Interviewer: What surface does the binder cover on this target, an Actinomadura 8-oxo-dGTP diphosphatase?

Target sequence: MASAVPQDEPFGVAVILTDRLGRVLMHLRDDVPGIAWPGYWSLPSGLAEPGETPAEAVSRELREETGLSLSLTQRLEHPPGPDGDRVVFFTGFWHGDPATIPLTEGVKLEFYPPSGLAGLRVPPFVTEALQQLQDVGLLGGAADEVDL

Starting minibinder: SLEEERARLMAEWRAAVADHEKMVQAHSAYLKSGDASEEQIEADREAMGEAWDRIRTLFRKIVALQ

In silico complex, binder last:
Amino acid sequence: MASAVPQDEPFGVAVILTDRLGRVLMHLRDDVPGIAWPGYWSLPSGLAEPGETPAEAVSRELREETGLSLSLTQRLEHPPGPDGDRVVFFTGFWHGDPATIPLTEGVKLEFYPPSGLAGLRVPPFVTEALQQLQDVGLLGGAADEVDL
Amino acid sequence: SLEEERARLMAEWRAAVADHEKMVQAHSAYLKSGDASEEQIEADREAMGEAWDRIRTLFRKIVALQ
């Protein structure tokens, strides 16, 4: 699916933000029935508006949920399946303090090292995306800057 | 015009998204009340699913205008 053109079917976008230590910003979802993945740790994400490109959608969603405006790079698309609509994943770099973000949905944001995710309930499509990016060295923006 | 029709459908889509979010929030509050019945939980789930399907239908209509 082309990142620079509007999509013909509904899709979601998700953002994988990493900090200087290579930790991933995770989003704890509300634990209520009727939403996807209740009580799971996922990523900042949302539904694209009709007519948006993936890049437009992910930038809007990140700004709406966190107030952040960051340089984001499209990396992969997870196809639709029993778990939900297709999701386009972006990566970016951010090393601020999650506690300062006025979060508009969900419970909280926290940074976790990839090794720390095994103890969390994470949706499989998120785990798969993180693993694929880690395997090819694309987890983290300009950032594989662990020493600034 | 095509632009006017698209704007109307976009307004409908935004309203449908907002309505679905209100349903989710109301359902969450109902569950936290401690008095939730299985019958009402199922009814809420069905209503939220229908609202979600309306969001998808509007999405498809808007993109089909192009």
């Amino acid at each position: 699916m082309a990142s620079a053109v509007p999509q013909d079917e509904p899709f979601g976008v998700a953002v994988i933000l990493t900090d200087r230590l290579g930790r991933v910003l995770m989003h704890l979802r509300d634990d209520v029935p009727g939403i996807a993945w209740p009580g799971y740790w996922s990523l900042p994400s949302g539904l694209a508006e009709p007519g948006e490109t993936p890049a437009e959608a992910v930038s809007r969603e990140l700004r709406e949920e966190t107030g952040l405006s960051l340089s984001l790079t499209q990396r992969l698309e997870h196809p639709p399946g029993p778990d939900g609509d297709r999701v386009v994943f972006f990566t970016g770099f951010w090393h601020g303090d999650p506690a300062t973000i006025p979060l508009t949905e969900g419970v909280k944001l926290e940074f976790y090292p990839p090794s720390g995710l095994a103890g969390l309930r994470v949706p499989p499509f998120v785990t798969e995306a993180l693993q694929q990016l880690q395997d090819v060295g694309l987890l983290g923006g300009a950032a594989d800057e662990v020493d600034l | 015009s095509l632009e006017e029709e698209r704007a109307r459908l976009m307004a409908e889509w935004r309203a449908a998204v907002a309505d679905h979010e209100k349903m989710v929030q109301a359902h969450s509050a109902y569950l936290k009340s401690g008095d939730a019945s299985e019958e009402q939980i199922e009814a809420d789930r069905e209503a939220m699913g229908e609202a979600w399907d309306r969001i998808r239908t509007l999405f498809r209509k808007i993109v089909a205008l192009q």

Designer: Mostly loops, mixing prolines and other nonpolar residues with acidic ones. The binder's two helices lie across target Pro10, Leu47 and Pro50, with Glu9 and Asp85 offering salt bridges. All structures and binding effects here are computed, with none measured.

Interviewer: What does Ala29Glu do in the binder's first helix?

Designer: Predicted affinity is essentially unchanged, so the starting design remains the running best. Neither side chain keeps a steady hold on the target, and the pose shifts, trading some contacts for others.

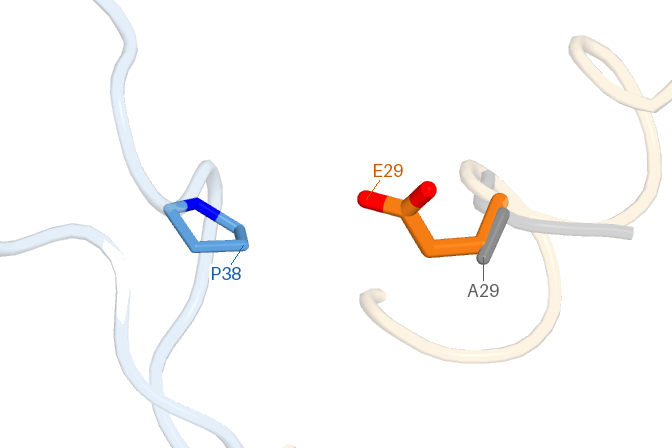
Ala29Glu near target Pro38, with the old side chain gray, the new one orange and target residues blue. In every panel, a dashed line is a polar contact in that particular model; the text counts only contacts that most of the models share.

Interviewer: And Lys32Ile, on the same helix?

Designer: Predicted affinity decreases. The lysine has no stable target contact and the variant cannot be placed reliably, so contacts don't explain the result.

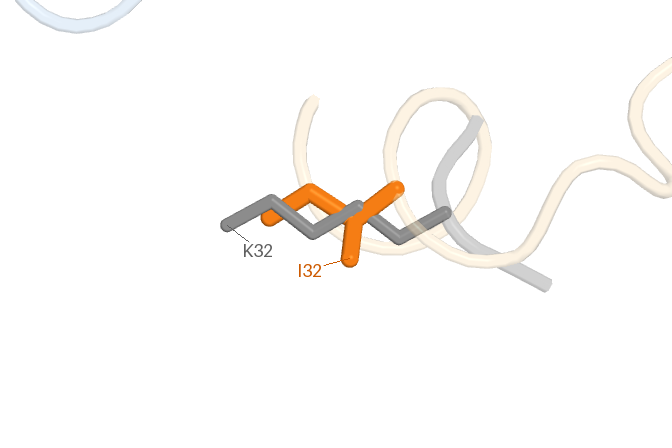
Lys32Ile laid onto the earlier pose, with no target residue close enough to draw.

Interviewer: What about Trp13Tyr with Val63Ala?

Designer: The pair is expected to reduce affinity. Binder Trp13 and Val63 flank target Pro50 from opposite helices. Shrinking both may loosen that grip, though the variant's pose is uncertain.

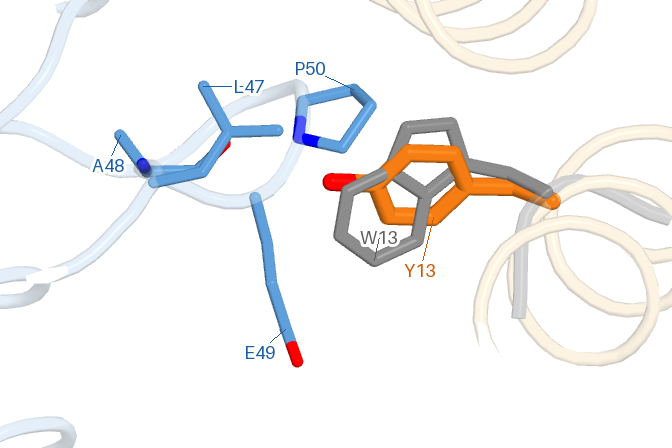
Trp13Tyr laid onto the earlier pose beside target Leu47, Ala48, Glu49 and Pro50.

Interviewer: Suppose Trp13Lys comes with Met48Tyr?

Designer: Predicted affinity falls, again without a dependable pose. Binder Met48 only grazes target Gly34, whereas Trp13 rests on target Glu49 and Pro50. Losing that ring is a plausible cause, but the changes aren't separated.

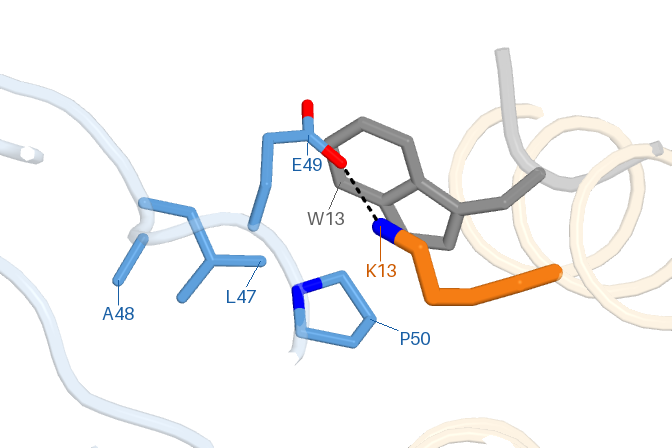
Trp13Lys beside target Leu47, Ala48, Glu49 and Pro50.

Interviewer: How do His20Trp, Gln25Asp and Phe59Trp fare together?

Designer: Predicted affinity increases, making this the running best. On the second helix, Trp59 keeps the phenylalanine's contacts with target Glu9, Pro10, Glu49 and Pro50 and adds Asp8, Phe11 and Ala48. It also hydrogen-bonds to the target's Gln7 backbone, which a phenyl ring cannot do.

On the first helix, Asp25 meets target Gly34 and Ile35 and hydrogen-bonds to the Ala36 backbone, where glutamine had no steady contact. Trp20 just brushes target Asp85. No single change can take the credit.

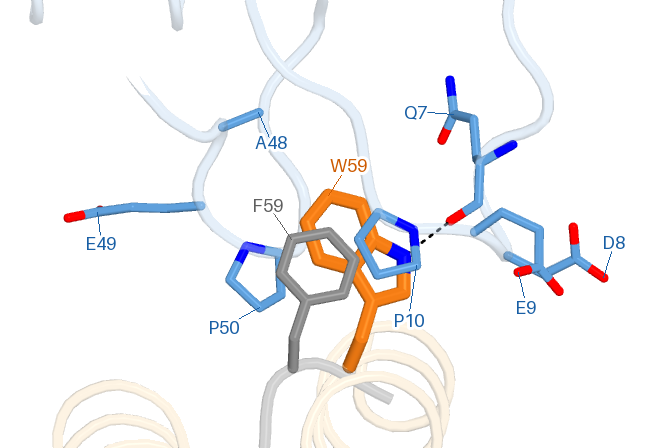
Phe59Trp among target residues Gln7 to Pro10 and Ala48 to Pro50.

Interviewer: What happens with Ser28Ile and Lys32Ile?

Designer: They are expected to enhance affinity greatly, and both are carried forward. The old side chains only skim the target. Now Ile28 sits against target Ala36 and Trp37, and Ile32 against Trp37, Pro38 and Tyr40, a nonpolar patch suited to branched hydrocarbons. Binder His27 also gains a hydrogen bond to target Asp83. Since Lys32Ile alone lowered predicted affinity in the starting design, its value probably depends on its neighbors.

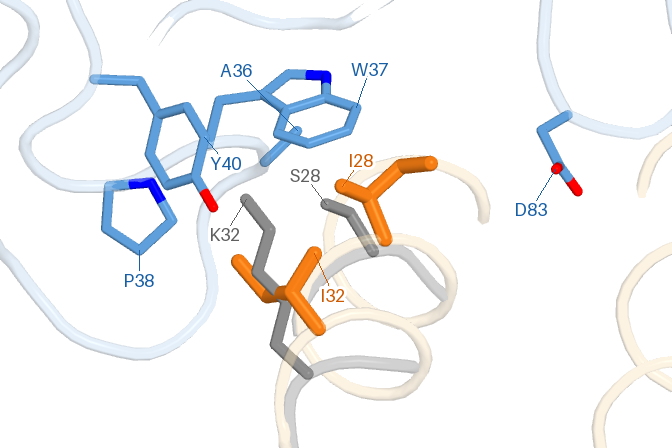
Ser28Ile and Lys32Ile near target Ala36, Trp37, Pro38, Tyr40 and Asp83.

Interviewer: Where do Met10Val and Asp25Tyr lead?

Designer: To a large decrease in predicted affinity. The shorter valine no longer reaches target Pro50. Tyrosine touches more of the target loop around Ile35 but gives up the Ala36 backbone hydrogen bond, while binder Ile32 slips off target Trp37 and Pro38. Wider contact need not mean a better fit.

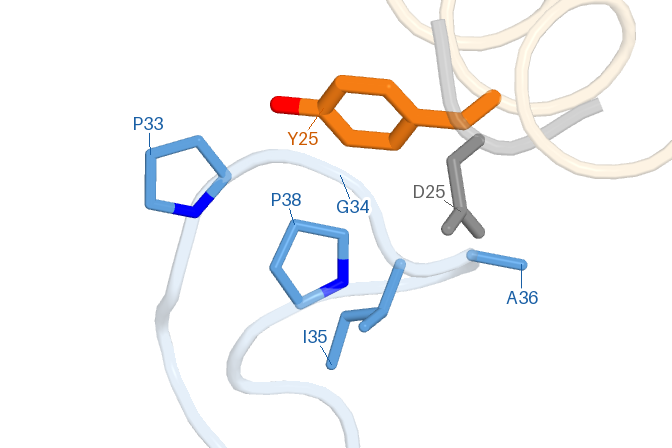
Asp25Tyr beside target Pro33 to Ala36 and Pro38.

Interviewer: And Val17Ile with Asp25Met?

Designer: Predicted affinity drops sharply. Binder residue 17 contacts target Leu47 either way. Methionine leaves target Ile35 for Pro38 and lacks the backbone hydrogen bond, and binder His27 loses target Asp83. I suspect position 25, though it isn't isolated.

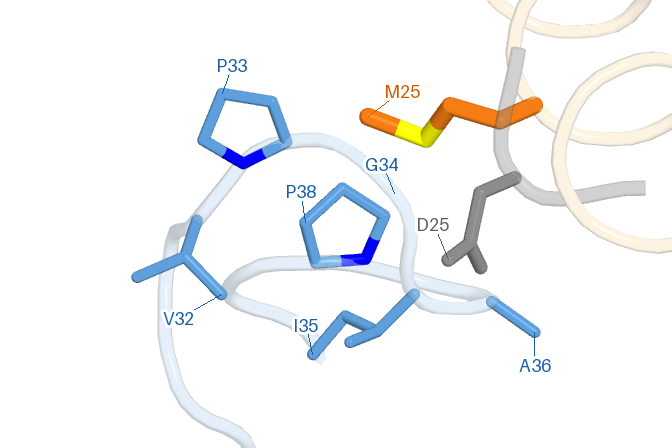
Asp25Met beside target Val32 to Ala36 and Pro38.

Interviewer: What does Trp13Lys do alone?

Designer: It is expected to reduce affinity greatly. Tryptophan spans target Leu47 through Pro50. Lysine keeps Pro50 and forms a salt bridge with Glu49, but lets go of Leu47 and Ala48. The charge pair apparently cannot replace a broad ring.

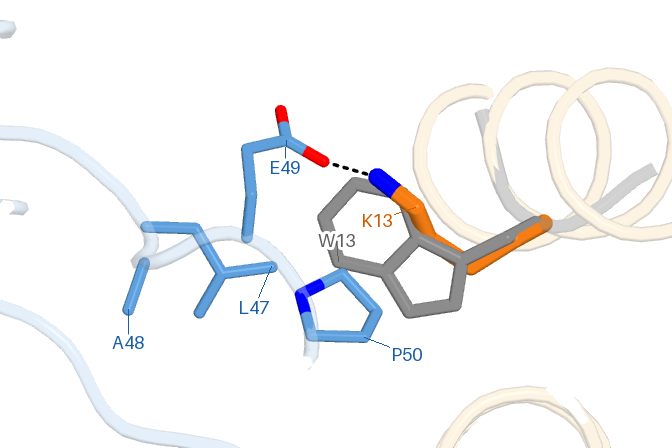
Trp13Lys beside target Leu47, Ala48, Glu49 and Pro50.

Interviewer: How about His27Asp and Arg56Leu?

Designer: Predicted affinity decreases steeply. Asp27 replaces a hydrogen bond to target Asp83 with a nearby negative charge, which probably repels it. Leu56 still touches target Glu9 but loses arginine's salt bridge there and its contact with Pro10. Both changes remove partners for target acids.

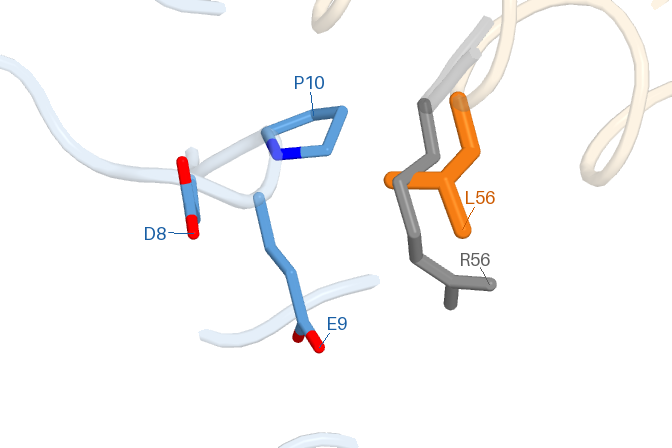
Arg56Leu near target Asp8, Glu9 and Pro10.

Interviewer: What comes of Ile55Leu, on the second helix?

Designer: Predicted affinity increases, and this becomes the running best. Leucine actually touches target Pro10 less than isoleucine does, while binder Trp13 gains Pro10 and loses Glu49. The contacts don't clearly explain the gain; leucine may let the tryptophan settle differently, or simply suit the helix better.

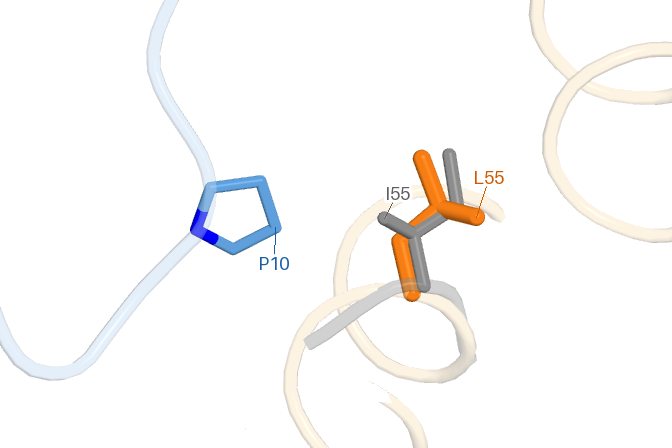
Ile55Leu beside target Pro10.

Interviewer: What if Ala29Glu is paired with Arg45Tyr?

Designer: That is expected to reduce affinity substantially. Glu29 only grazes target Gly34. On the second helix, Arg45 lies against target Pro82 and forms a salt bridge with Asp83. Tyrosine keeps the proline contact but has no charge for the bridge, a likely contributor.

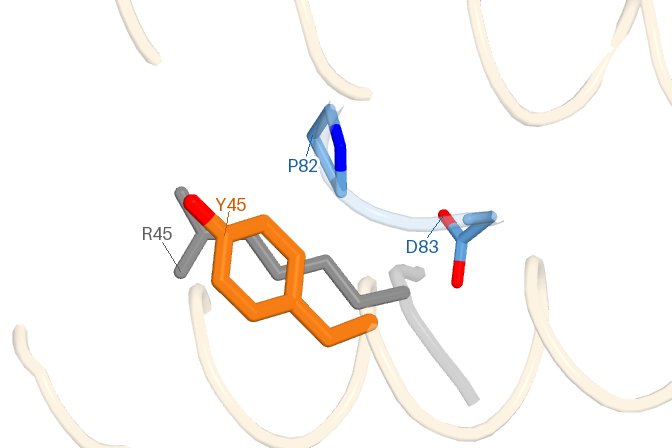
Arg45Tyr near target Pro82 and Asp83.

Interviewer: And Trp59Leu with Gln66Asn?

Designer: Predicted affinity decreases greatly. No trustworthy pose emerges, so I can only infer from the old contacts. Gln66, at the binder's end, hardly meets the target, whereas Trp59 links two target loops. Leucine has neither its breadth nor its hydrogen-bond donor.

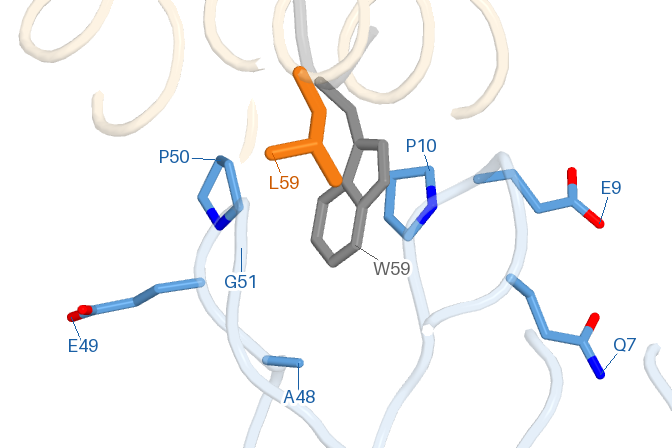
Trp59Leu laid onto the earlier pose near target Gln7, Glu9, Pro10 and Ala48 to Gly51.

Interviewer: What about Arg45Gln by itself?

Designer: The decrease in predicted affinity is large. Glutamine loses the salt bridge to target Asp83 and only brushes Pro82. Binder His27 and Leu31 lose Asp83 too, suggesting that arginine holds this loop where they can reach it.

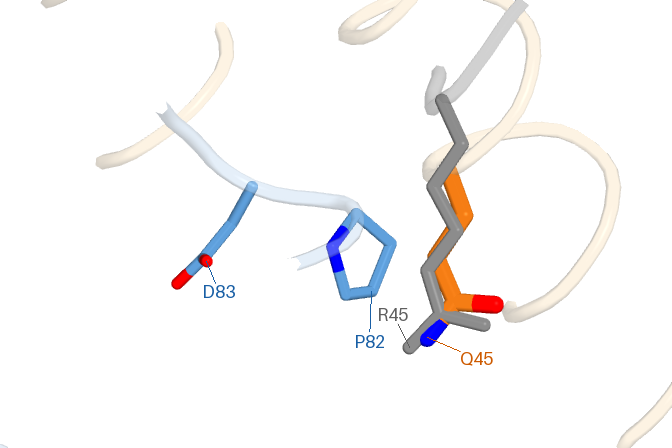
Arg45Gln near target Pro82 and Asp83.

Interviewer: How do Trp13Phe, Asp25Gln and Trp59Phe behave?

Designer: Together they are expected to reduce affinity markedly. Phe13 keeps target Pro50 but loses Pro10 and Leu47. Gln25 stays against the target loop without the Ala36 hydrogen bond, and Phe59 gives up the Gln7 hydrogen bond along with Phe11 and Ala48. Similar-looking residues can miss specific contacts, though their shares in this loss are unknown.

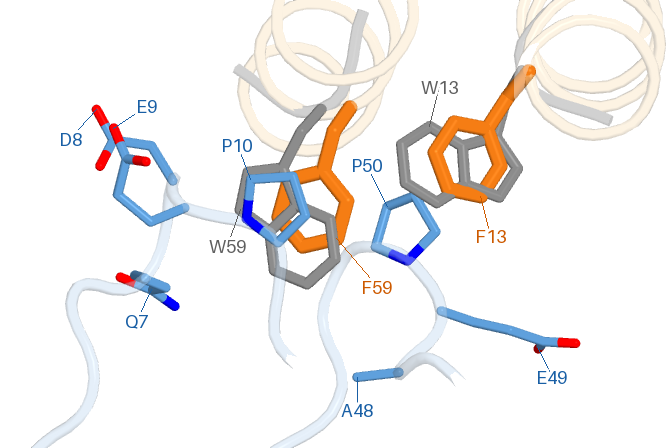
Trp13Phe and Trp59Phe near target Gln7 to Pro10 and Ala48 to Pro50.

Interviewer: And Trp20His, Ile28His and Val63Leu?

Designer: Predicted affinity falls a long way. His20 and Leu63 make only glancing contact with target Asp85 and Pro50, respectively. His28 keeps target Trp37 but loses Ala36, and binder Ile32 loses target Trp37 and Tyr40. A polar ring may fit that patch poorly, but any of these changes could contribute.

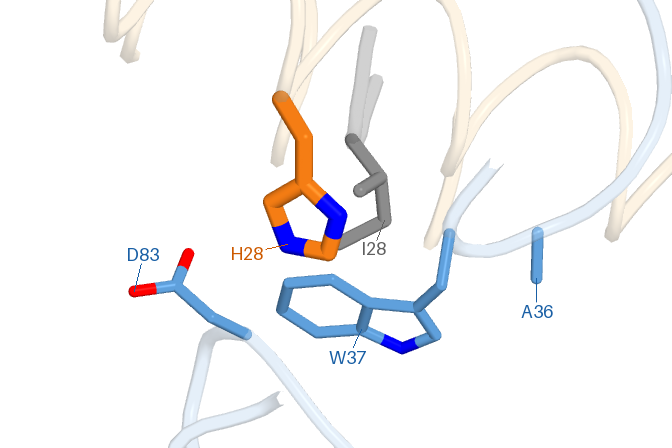
Ile28His near target Ala36, Trp37 and Asp83.

Interviewer: What does Arg45Tyr do without Ala29Glu?

Designer: On its own it is expected to reduce affinity greatly. Here tyrosine has no lasting target contact, and binder His27 again loses target Asp83. Removing the arginine's salt bridge seems a sufficient explanation.

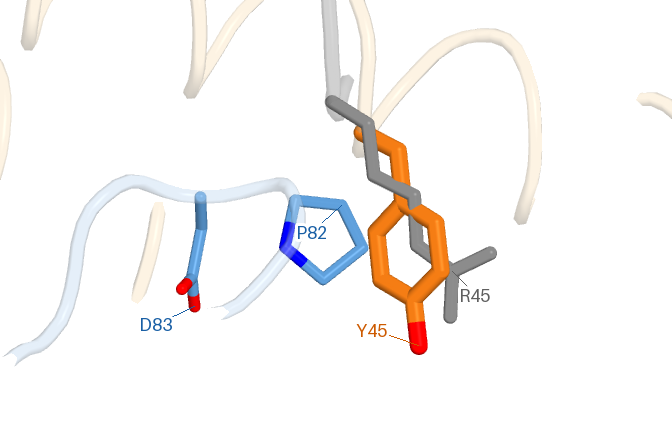
Arg45Tyr near target Pro82 and Asp83.

Interviewer: What about Asp25Glu with Arg45Ala?

Designer: Predicted affinity decreases sharply. Glutamate keeps the charge and touches target Ile35 and Ala36, yet misses the backbone hydrogen bond, perhaps because it is too long. Alanine reaches neither target Pro82 nor Asp83. Given the other variants at position 45, that change could account for the loss alone.

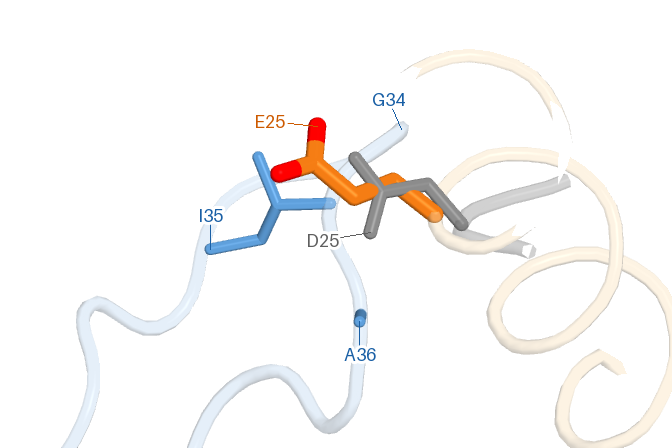
Asp25Glu beside target Gly34, Ile35 and Ala36.

Interviewer: Which design comes out best overall?

Designer: The one carrying His20Trp, Gln25Asp, Ser28Ile, Lys32Ile, Ile55Leu and Phe59Trp. Its predicted affinity is far above the starting design's, and its interface is modelled with confidence.

Final sequence: SLEEERARLMAEWRAAVADWEKMVDAHIAYLISGDASEEQIEADREAMGEAWDRLRTLWRKIVALQ

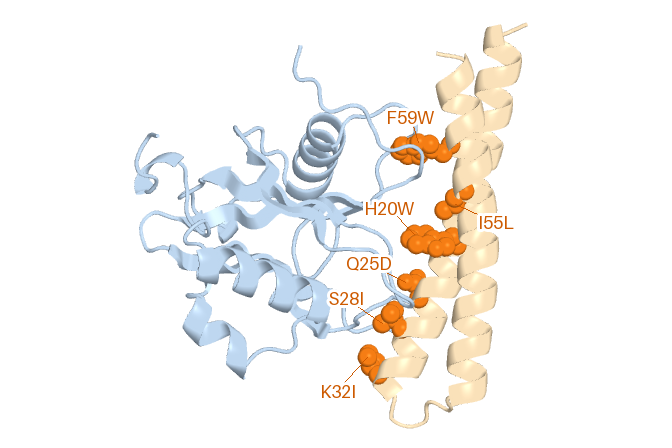
The final complex, with the target pale blue, the binder pale orange and side chains that differ from the start as orange spheres.

Interviewer: So what does this target want from a binder?

Designer: The predictions favor tryptophans at binder positions 13 and 59, covering target Pro10 and Pro50, with Trp59 also bonding to the Gln7 backbone. They favor isoleucines at binder 28 and 32 against the target's Trp37 patch, leucine at 55, and a short aspartate at 25 for the target's Ala36 backbone. Target acids call for complementary partners: binder Arg45 and His27 for Asp83, Arg56 for Glu9, and Arg60 for Asp8.

The clearest things to avoid are lysine at binder 13 and a neutral residue at 45, each isolated by a single change. Combined changes also argue, less directly, against smaller side chains at 13 and 59, longer ones at 25, and a negative charge facing target Asp83.